# Nanobody mutations against a CARD domain-containing protein from Atlantic cod

How does a binder grip a surface so crowded with charge? The site on this CARD domain-containing protein from Gadus morhua mixes acids such as Glu38, Asp39, Asp52 and Asp59 with Arg7, Arg10, Arg48 and Arg55. Cys56, Met60 and Ile62 supply some nonpolar surface, but any polar group buried alongside them must give up its water.

Target sequence: LADLELRRVRCEFVKTVKISVIRGLLDDLLEQKVFSTEDKDSVMENERSRKDRARCLIDMVIGKGEKASRIMIASMKKKYYDLCSTLGLISSPAGVGELLP

Starting nanobody sequence: QVQLQESGGGLVQAGGSLRLSCAASGRTSSISAMGWFRQAPGKEREFVAAINRYIGDTKYVDSVKGRFTISRDNSKNTVYLEMNSLKPEDTAVYYCGAGRIYDEESVREEKYKYWGQGTQVTVSS

Backbone model:
Amino acid sequence: LADLELRRVRCEFVKTVKISVIRGLLDDLLEQKVFSTEDKDSVMENERSRKDRARCLIDMVIGKGEKASRIMIASMKKKYYDLCSTLGLISSPAGVGELLP
Amino acid sequence: QVQLQESGGGLVQAGGSLRLSCAASGRTSSISAMGWFRQAPGKEREFVAAINRYIGDTKYVDSVKGRFTISRDNSKNTVYLEMNSLKPEDTAVYYCGAGRIYDEESVREEKYKYWGQGTQVTVSS
Repeated sequence: LADLELRRVRCEFVKTVKISVIRGLLDDLLEQKVFSTEDKDSVMENERSRKDRARCLIDMVIGKGEKASRIMIASMKKKYYDLCSTLGLISSPAGVGELLP
Repeated sequence: QVQLQESGGGLVQAGGSLRLSCAASGRTSSISAMGWFRQAPGKEREFVAAINRYIGDTKYVDSVKGRFTISRDNSKNTVYLEMNSLKPEDTAVYYCGAGRIYDEESVREEKYKYWGQGTQVTVSS
């Protein structure tokens, strides 16, 4: 489940994600109607650090649910291959087996 | 601006239970953390519990673990504190706080920008 995958990688995402990636993900999430303009502005508040912006972004997506989380992961896989490798969000050929221990 | 309103305080005998509510209104989209603090007469305000508004992660001060439960209902922008097995030392004014960031520092009152007026909880022996 995509929201559980984001939860699993949350700590490393916060630690490693660059501001340029945060901005790009916000643009994609806005275009896909996952985020409103208010959501994007909240993430980018002037007094938030890079890490706080990352926390806000990923937590909001997880909180919005499975579909929103799937869209974020797809955007990252499409645009940010090295980040996905670092996070362990590797492409699965089947997709079914990733839900089992 | 975010406004917080507590309710549910009162007088209860030791061993009893209470449920506090904190309703948030205004611009809540910037709030990641909500929590409860308490202040007994002559003492500093102390942390009780906090919750991540989006993902539901929680923190508790050790003295309330197993007895108090913080929860949220985002459809009502409300957090709750279920207080069970109450002791006289739980007597205090309980304050709801809201902050922009939820992290390991969310046990500190300085991380919370918005505060309610408080609700009195009195536990008699």

Residues are numbered sequentially along each chain, not by an antibody scheme. Every structure and every effect on binding here is computed, not measured. Each step mutates the working design, meaning the best one so far.

## Step 1: p.Ser29Pro + p.Ser32Gly

In this variant, predicted recognition of the target is about equal to that of the starting design. Both positions lie in CDR1. Proline has no amide hydrogen to donate, and position 29 trades its backbone hydrogen bond to target Ser42 for glancing contacts. Position 32 makes no steady contact as serine or glycine. Binder Arg100 also loses its backbone bond to target Arg48, so neither bond seems indispensable. The pair is set aside.

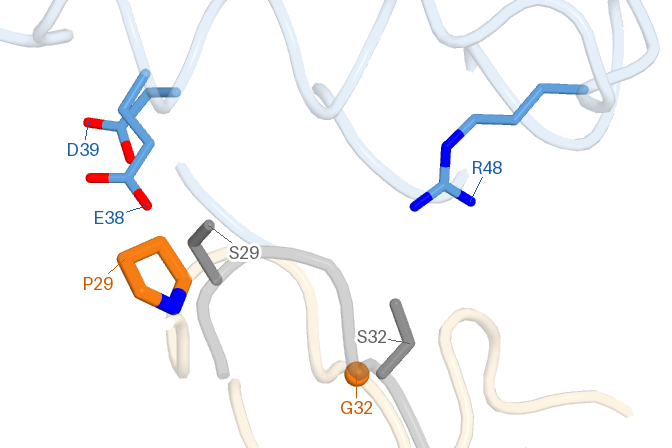
p.Ser29Pro + p.Ser32Gly near target Glu38, Asp39 and Arg48, with old side chains gray, new ones orange and target residues blue. Dashes in these pictures mark polar contacts in a single prediction; the description keeps to bonds found in a majority of the models.

## Step 2: p.Arg100Leu

On this prediction, p.Arg100Leu would make binding little different. In CDR3, leucine gives up salt bridges to target Glu45 and Glu47 but keeps the backbone bond to target Arg48. It also removes a positive charge close to Arg48, which may offset the loss. Arginine stays.

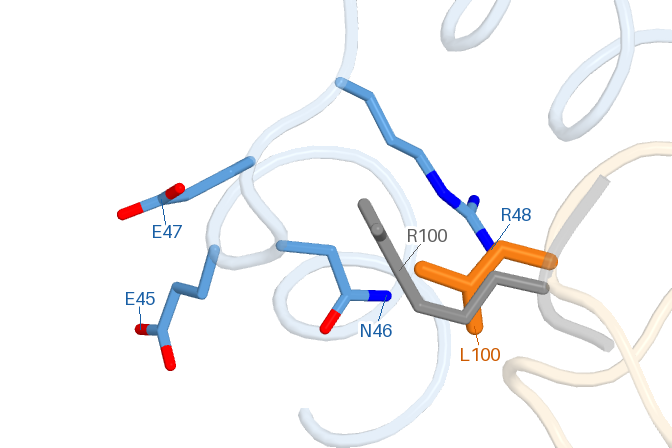
p.Arg100Leu beside target Glu45, Glu47 and Arg48.

## Step 3: p.Tyr102Phe

Taken on its own, p.Tyr102Phe appears binding-neutral in the model. This CDR3 tyrosine only grazes target Arg10 and Arg55, and phenylalanine grazes Arg55 alone. The hydroxyl seems to contribute little, and the mutation is not kept.

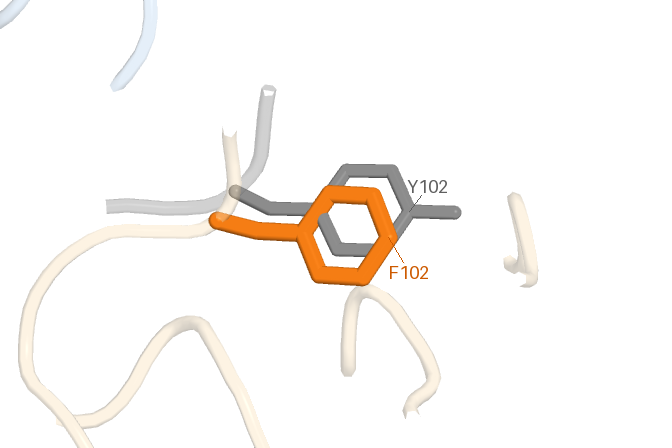
p.Tyr102Phe, with no target residue close enough to be drawn.

## Step 4: p.Ser32Tyr

Under p.Ser32Tyr, the predicted affinity moves upward. Where serine made no steady contact, tyrosine packs against target Arg55, Cys56 and Asp59. It also hydrogen bonds to Asp59 and to the backbone of Arg55 and Cys56. The larger side chain probably fills space that serine left empty. This variant becomes the working design.

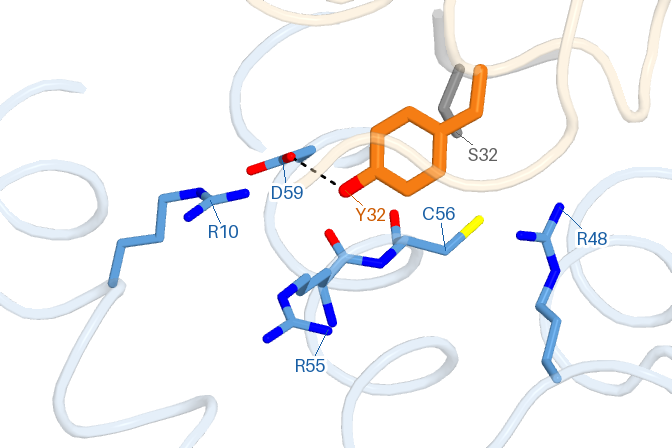
p.Ser32Tyr with target Arg55, Cys56 and Asp59.

## Step 5: p.Asp103Tyr

This variant's predicted binding falls far short of the working design's. Asp103 in CDR3 sits close to target Asp52, so removing its charge might seem helpful, yet the tyrosine variant cannot be placed on the target with confidence. The contacts do not explain why. Aspartate stays.

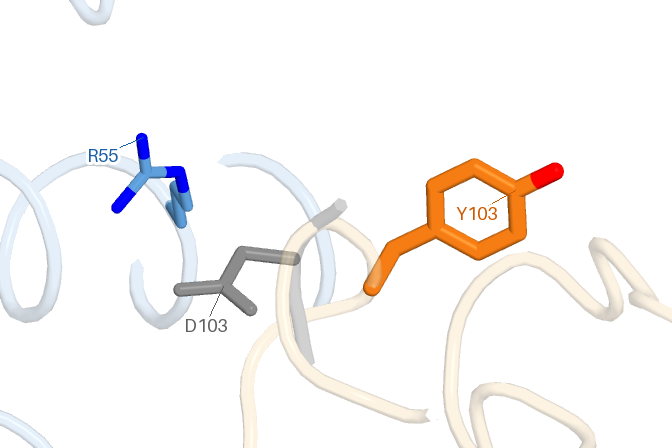
p.Asp103Tyr laid onto the earlier design's pose, near target Arg55.

## Step 6: p.Arg100Gln

With p.Arg100Gln, modelled recognition is about level with the working design. Glutamine replaces the salt bridges to target Glu45 and Glu47 with a hydrogen bond to Glu45, and the backbone bond to target Arg48 persists. Since leucine was also tolerated, the charge here looks optional, perhaps because water competes well for these loop acids. The working design is unchanged.

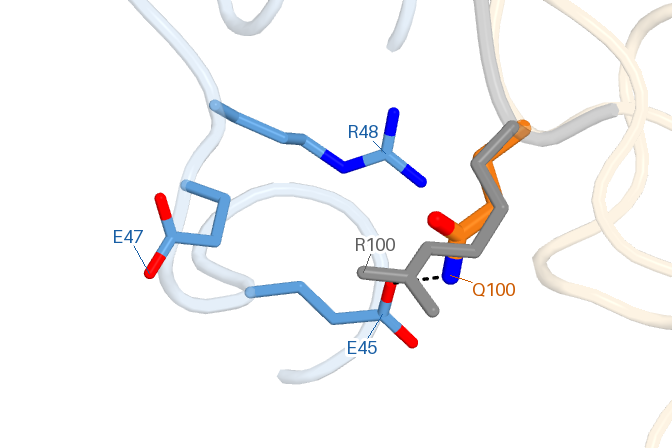
p.Arg100Gln beside target Glu45, Glu47 and Arg48.

## Step 7: p.Tyr32Pro + p.Tyr54Ile

On this prediction, the pair would make binding much weaker. It removes both the Tyr32 ring and that of CDR2 Tyr54, which rests on target Asp59 and Met60. No reliable binding mode emerges. Lost packing or a proline-distorted CDR1 could be responsible, and both tyrosines are retained.

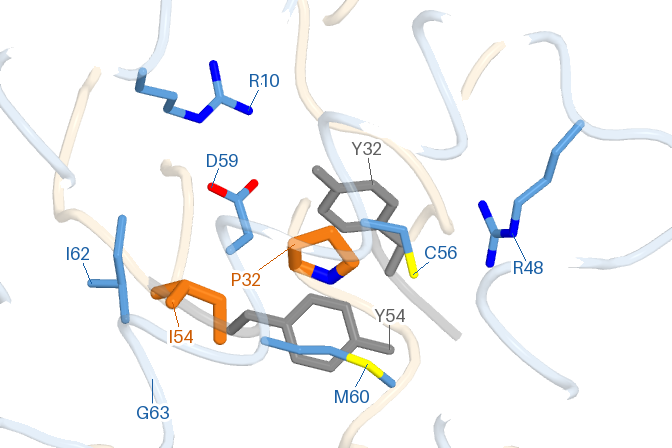
p.Tyr32Pro + p.Tyr54Ile near target Cys56, Asp59 and Met60.

## Step 8: p.Ser29Tyr + p.Ile55Tyr

Taken together, these mutations appear to disfavor binding strongly in the model. In the working design, Ser29 hydrogen bonds to target Glu38 and Ser42. CDR2 Ile55 packs against target Arg7, Asp59 and Ile62, with its backbone bonded to Arg7. The variant's position is uncertain. Either ring may be too bulky for its site, and the pair is dropped.

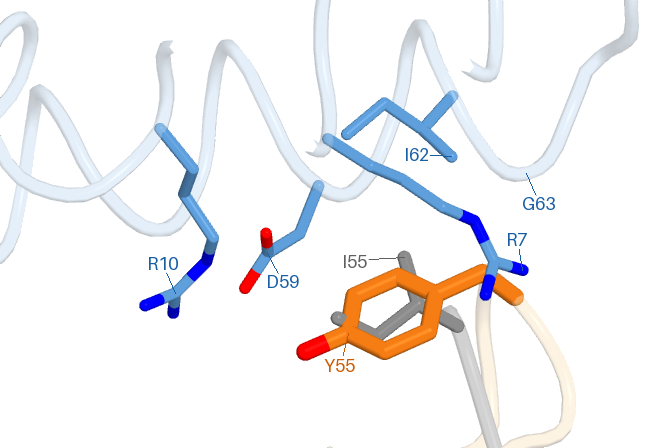
p.Ile55Tyr near target Arg7, Asp59 and Ile62.

## Step 9: p.Ile55Gln + p.Tyr102Glu

Under this pair, the computed affinity moves sharply downward, and no dependable complex is found. Glutamine puts a polar amide where isoleucine met target Ile62, while glutamate adds charge at a position that only brushed target Arg55. The loss of nonpolar packing is a plausible cause, though the effects cannot be separated. Neither is kept.

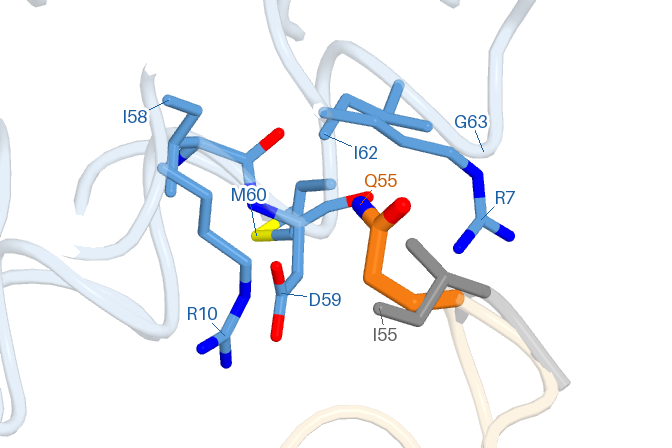
p.Ile55Gln laid onto the earlier design's pose, near target Arg7, Asp59 and Ile62.

## Step 10: p.Asn52Thr + p.Ile55Val

This variant's predicted binding underperforms the working design. Threonine in CDR2 loses the hydrogen bond from binder Asn52 to target Asp59. Valine still packs on target Asp59 and Ile62 but no longer engages Arg7.

The binder shifts, bringing Arg100 against target Asn46 and Tyr102 against target Glu47, while the Ser29 contacts with target Glu38 and the Arg100 backbone bond to target Arg48 disappear. Shortening both CDR2 side chains seems to loosen the loop's hold, and the pair is discarded.

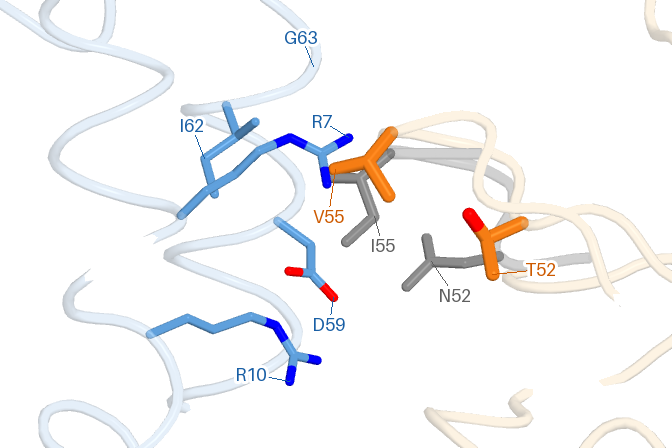
p.Asn52Thr + p.Ile55Val near target Arg7, Asp59 and Ile62.

## Step 11: p.Tyr32Glu + p.Asn52Lys

In this variant, predicted recognition is far poorer than in the working design. Both original residues hydrogen bond to target Asp59. Glutamate would bring a like charge toward that acid, and lysine, though complementary in charge, may be too long. With no trustworthy structure, these remain guesses. The working design stands.

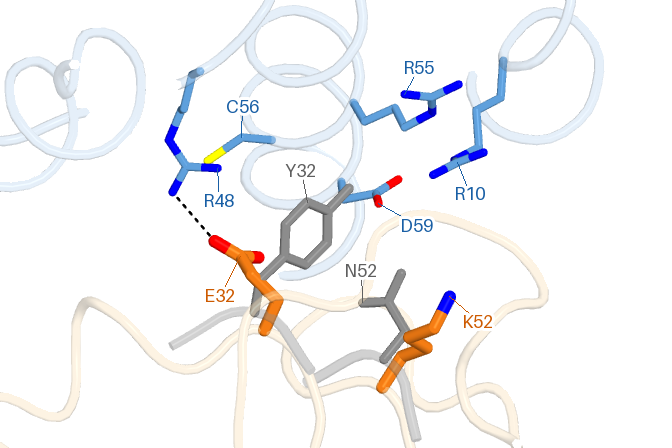
p.Tyr32Glu + p.Asn52Lys near target Arg55, Cys56 and Asp59.

## Step 12: p.Ile55Arg

On this prediction, p.Ile55Arg would make binding much weaker, and the docking becomes unreliable. Arginine could in principle pair with target Asp59, but it would also approach target Arg7 and replace the compact hydrocarbon packed against Ile62. Isoleucine stays.

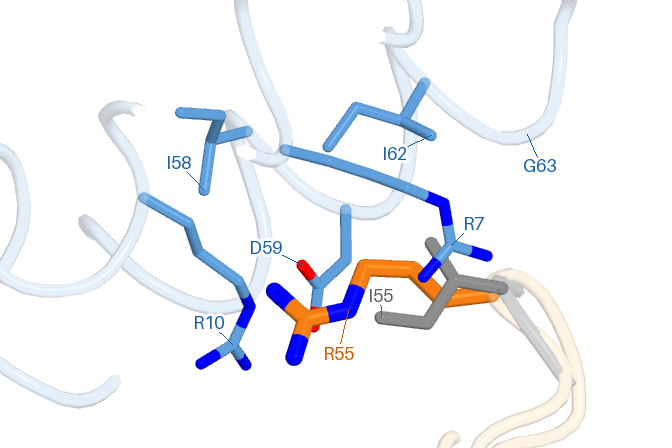
p.Ile55Arg laid onto the earlier design's pose, near target Arg7, Asp59 and Ile62.

## Step 13: p.Ile55Glu

Taken on its own, p.Ile55Glu appears to disfavor binding heavily in the model, again with no settled pose. Glutamate might complement target Arg7, but it would lie near target Asp59. Since either charge is costly, the site probably depends on isoleucine's shape and nonpolar surface. The mutation is dropped.

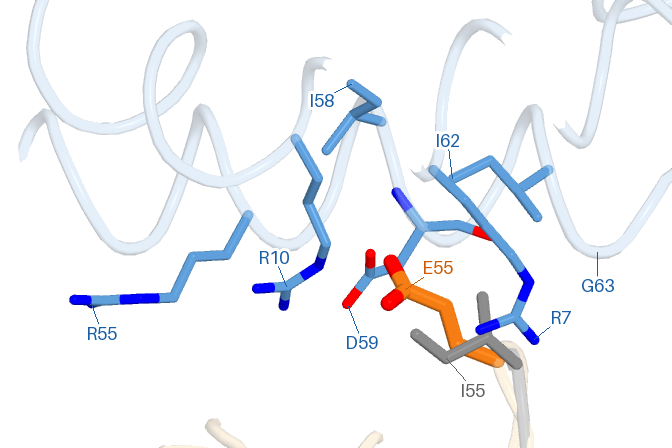
p.Ile55Glu laid onto the earlier design's pose, near target Arg7, Asp59 and Ile62.

## Step 14: p.Ile55Ser + p.Arg100Phe

Under this pair, the expected affinity drops steeply, and the binder finds no convincing placement. Serine is too small to reproduce the packing on target Ile62, and phenylalanine cannot form salt bridges to target Glu45 and Glu47. Earlier steps make position 55 the likelier cause, but phenylalanine is untested alone. Neither is carried forward.

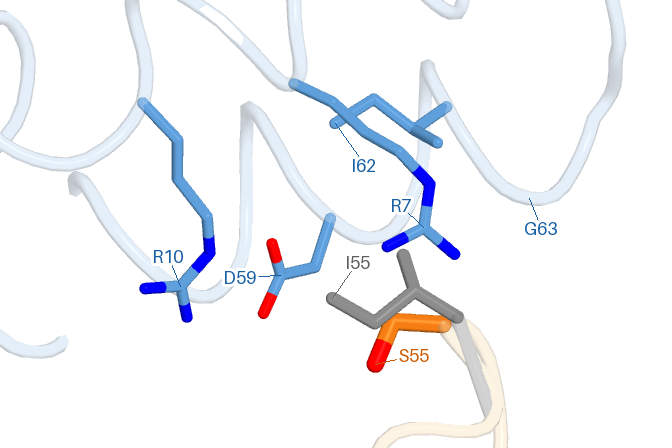
p.Ile55Ser laid onto the earlier design's pose, near target Arg7, Asp59 and Ile62.

## Step 15: p.Ser30Lys + p.Asn52Arg

This variant's computed binding greatly underperforms the working design, leaving its geometry unresolved. CDR1 Ser30 lightly touches target Ser42, Glu45 and Arg48, so lysine would meet both kinds of charge. Arginine replaces the short amide bonded to target Asp59 and may not fit there. The pair is set aside.

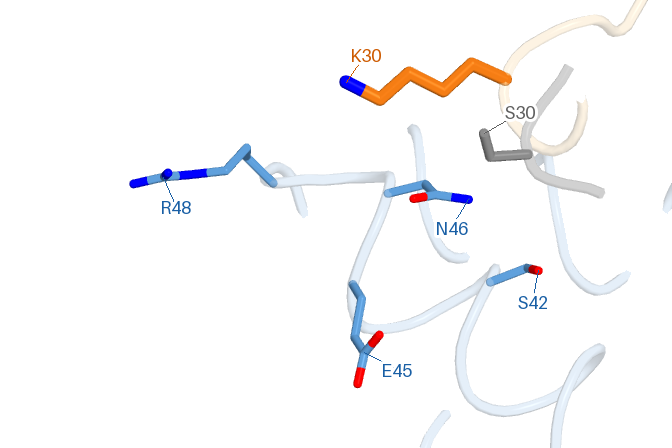
p.Ser30Lys near target Ser42, Glu45 and Arg48.

## Step 16: p.Tyr32Phe + p.Ile101Thr

In this variant, predicted recognition is greatly improved over the working design. Phenylalanine gives up tyrosine's hydrogen bonds and packs on target Cys56, Asp59 and now Met60. In CDR3, threonine packs on target Asp52 as isoleucine did, while binder Ser29 loses contact with target Glu38.

The ring may seat better without a hydroxyl, or threonine may be a better neighbor for an acid. Neither mutation is tested alone, so the credit cannot be assigned. Both enter the working design.

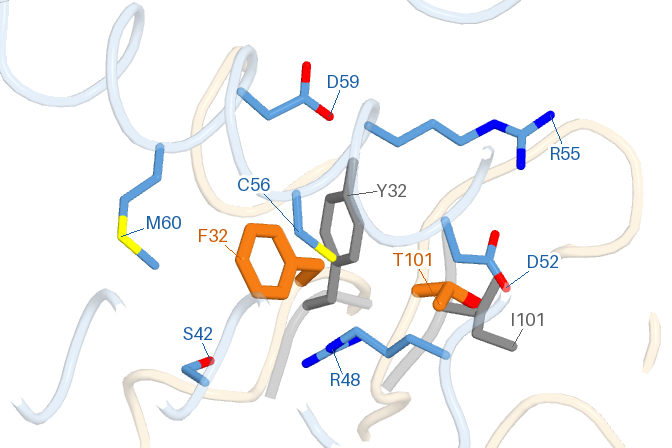
p.Tyr32Phe + p.Ile101Thr with target Asp52, Cys56, Asp59 and Met60.

## Step 17: p.Phe32Gln

On this prediction, p.Phe32Gln would make binding much weaker. Glutamine hydrogen bonds to target Asp59 and the backbone of target Arg55, and binder Ile55 gains packing on target Arg7. However, the ring's packing on target Cys56, Asp59 and Met60 is gone. Hydrogen bonds seem a poor substitute for an aromatic face here, so phenylalanine stays.

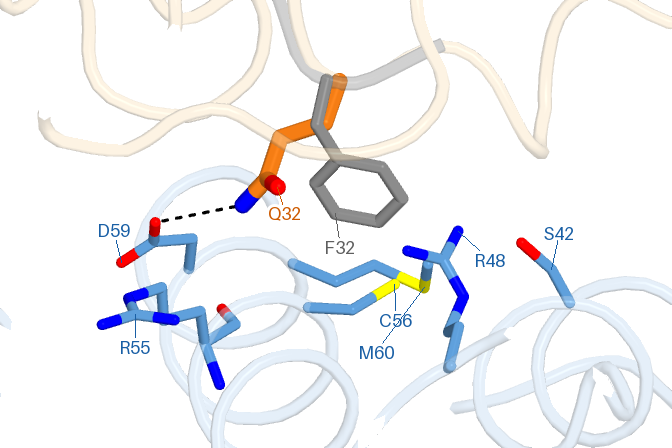
p.Phe32Gln with target Arg55, Cys56, Asp59 and Met60.

## Step 18: p.Ser29Asp

Taken on its own, p.Ser29Asp appears to disfavor binding in the model. The backbone bond to target Ser42 survives, but the new carboxylate presses against target Glu38. Repulsion between the acids probably outweighs the added contact, and the mutation is not kept.

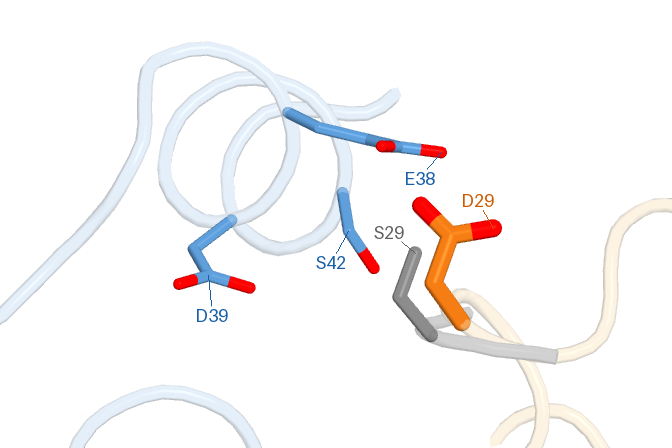
p.Ser29Asp beside target Glu38, Asp39 and Ser42.

## Step 19: p.Ser29Asn + p.Tyr102Trp

Under this pair, the predicted affinity moves upward. Asparagine keeps the backbone bond to target Ser42 and adds hydrogen bonds to target Asp39 and the backbone of Glu38. It resembles aspartate in size but is neutral and can donate hydrogen bonds, which should suit this acidic patch. Position 102 goes from grazing target Arg55 to making a backbone hydrogen bond with target Arg10. Either mutation could drive the gain, and both are kept.

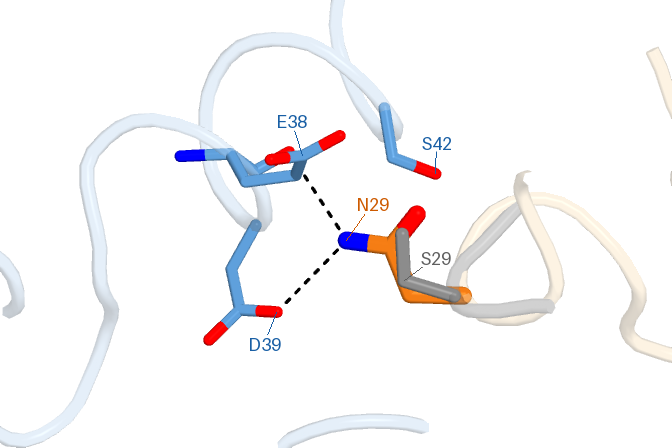
p.Ser29Asn beside target Glu38, Asp39 and Ser42.

## The resulting design

The best design overall comes from step 19 and differs from the start by p.Ser29Asn + p.Ser32Phe + p.Ile101Thr + p.Tyr102Trp. Its predicted binding is far better than the start's, and its interface is modelled with confidence. That interface also includes a salt bridge from binder Arg27 to target Glu45, and packing of binder Asp103 on target Arg55.

Final nanobody sequence: QVQLQESGGGLVQAGGSLRLSCAASGRTNSIFAMGWFRQAPGKEREFVAAINRYIGDTKYVDSVKGRFTISRDNSKNTVYLEMNSLKPEDTAVYYCGAGRTWDEESVREEKYKYWGQGTQVTVSS

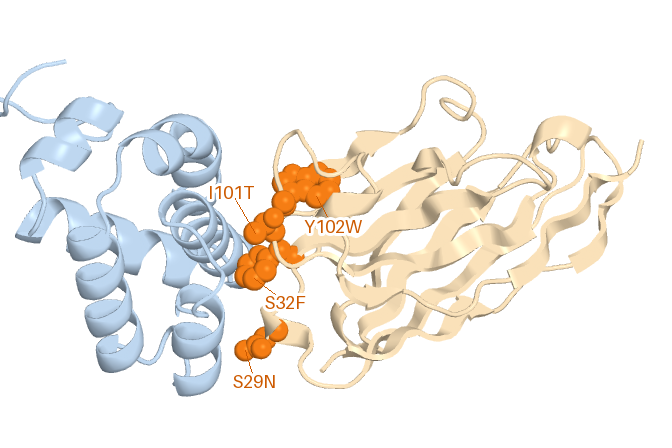
The whole final complex, with the target pale blue, the binder pale orange and side chains that differ from the start as orange spheres.

## What this target wants from a binder

The predictions favor nonpolar packing along the target helix bearing Cys56, Asp59, Met60 and Ile62. That means an aromatic ring at binder position 32, phenylalanine in the best design, and isoleucine at 55. Around them, binder Asn52 bonds to target Asp59, Tyr54 packs on Asp59 and Met60, and Asp57 pairs with target Arg7. The first two of these were changed only in pairs, and Asp57 not at all.

At binder position 29, the predictions lean toward a neutral hydrogen-bond donor facing target Glu38 and Asp39. Binder Thr101 and Trp102 belong to favored pairs, though their separate contributions are unknown. Position 100 tolerates leucine or glutamine despite the loss of its salt bridges.

The predictions argue against either charge at binder position 55, glutamine at 32, aspartate at 29 and tyrosine at 103. Long basic residues at 52 are also suspect, on the evidence of paired mutations. Charged as this surface is, the modelled interface favors well-fitted packing and neutral hydrogen bonds over added charge.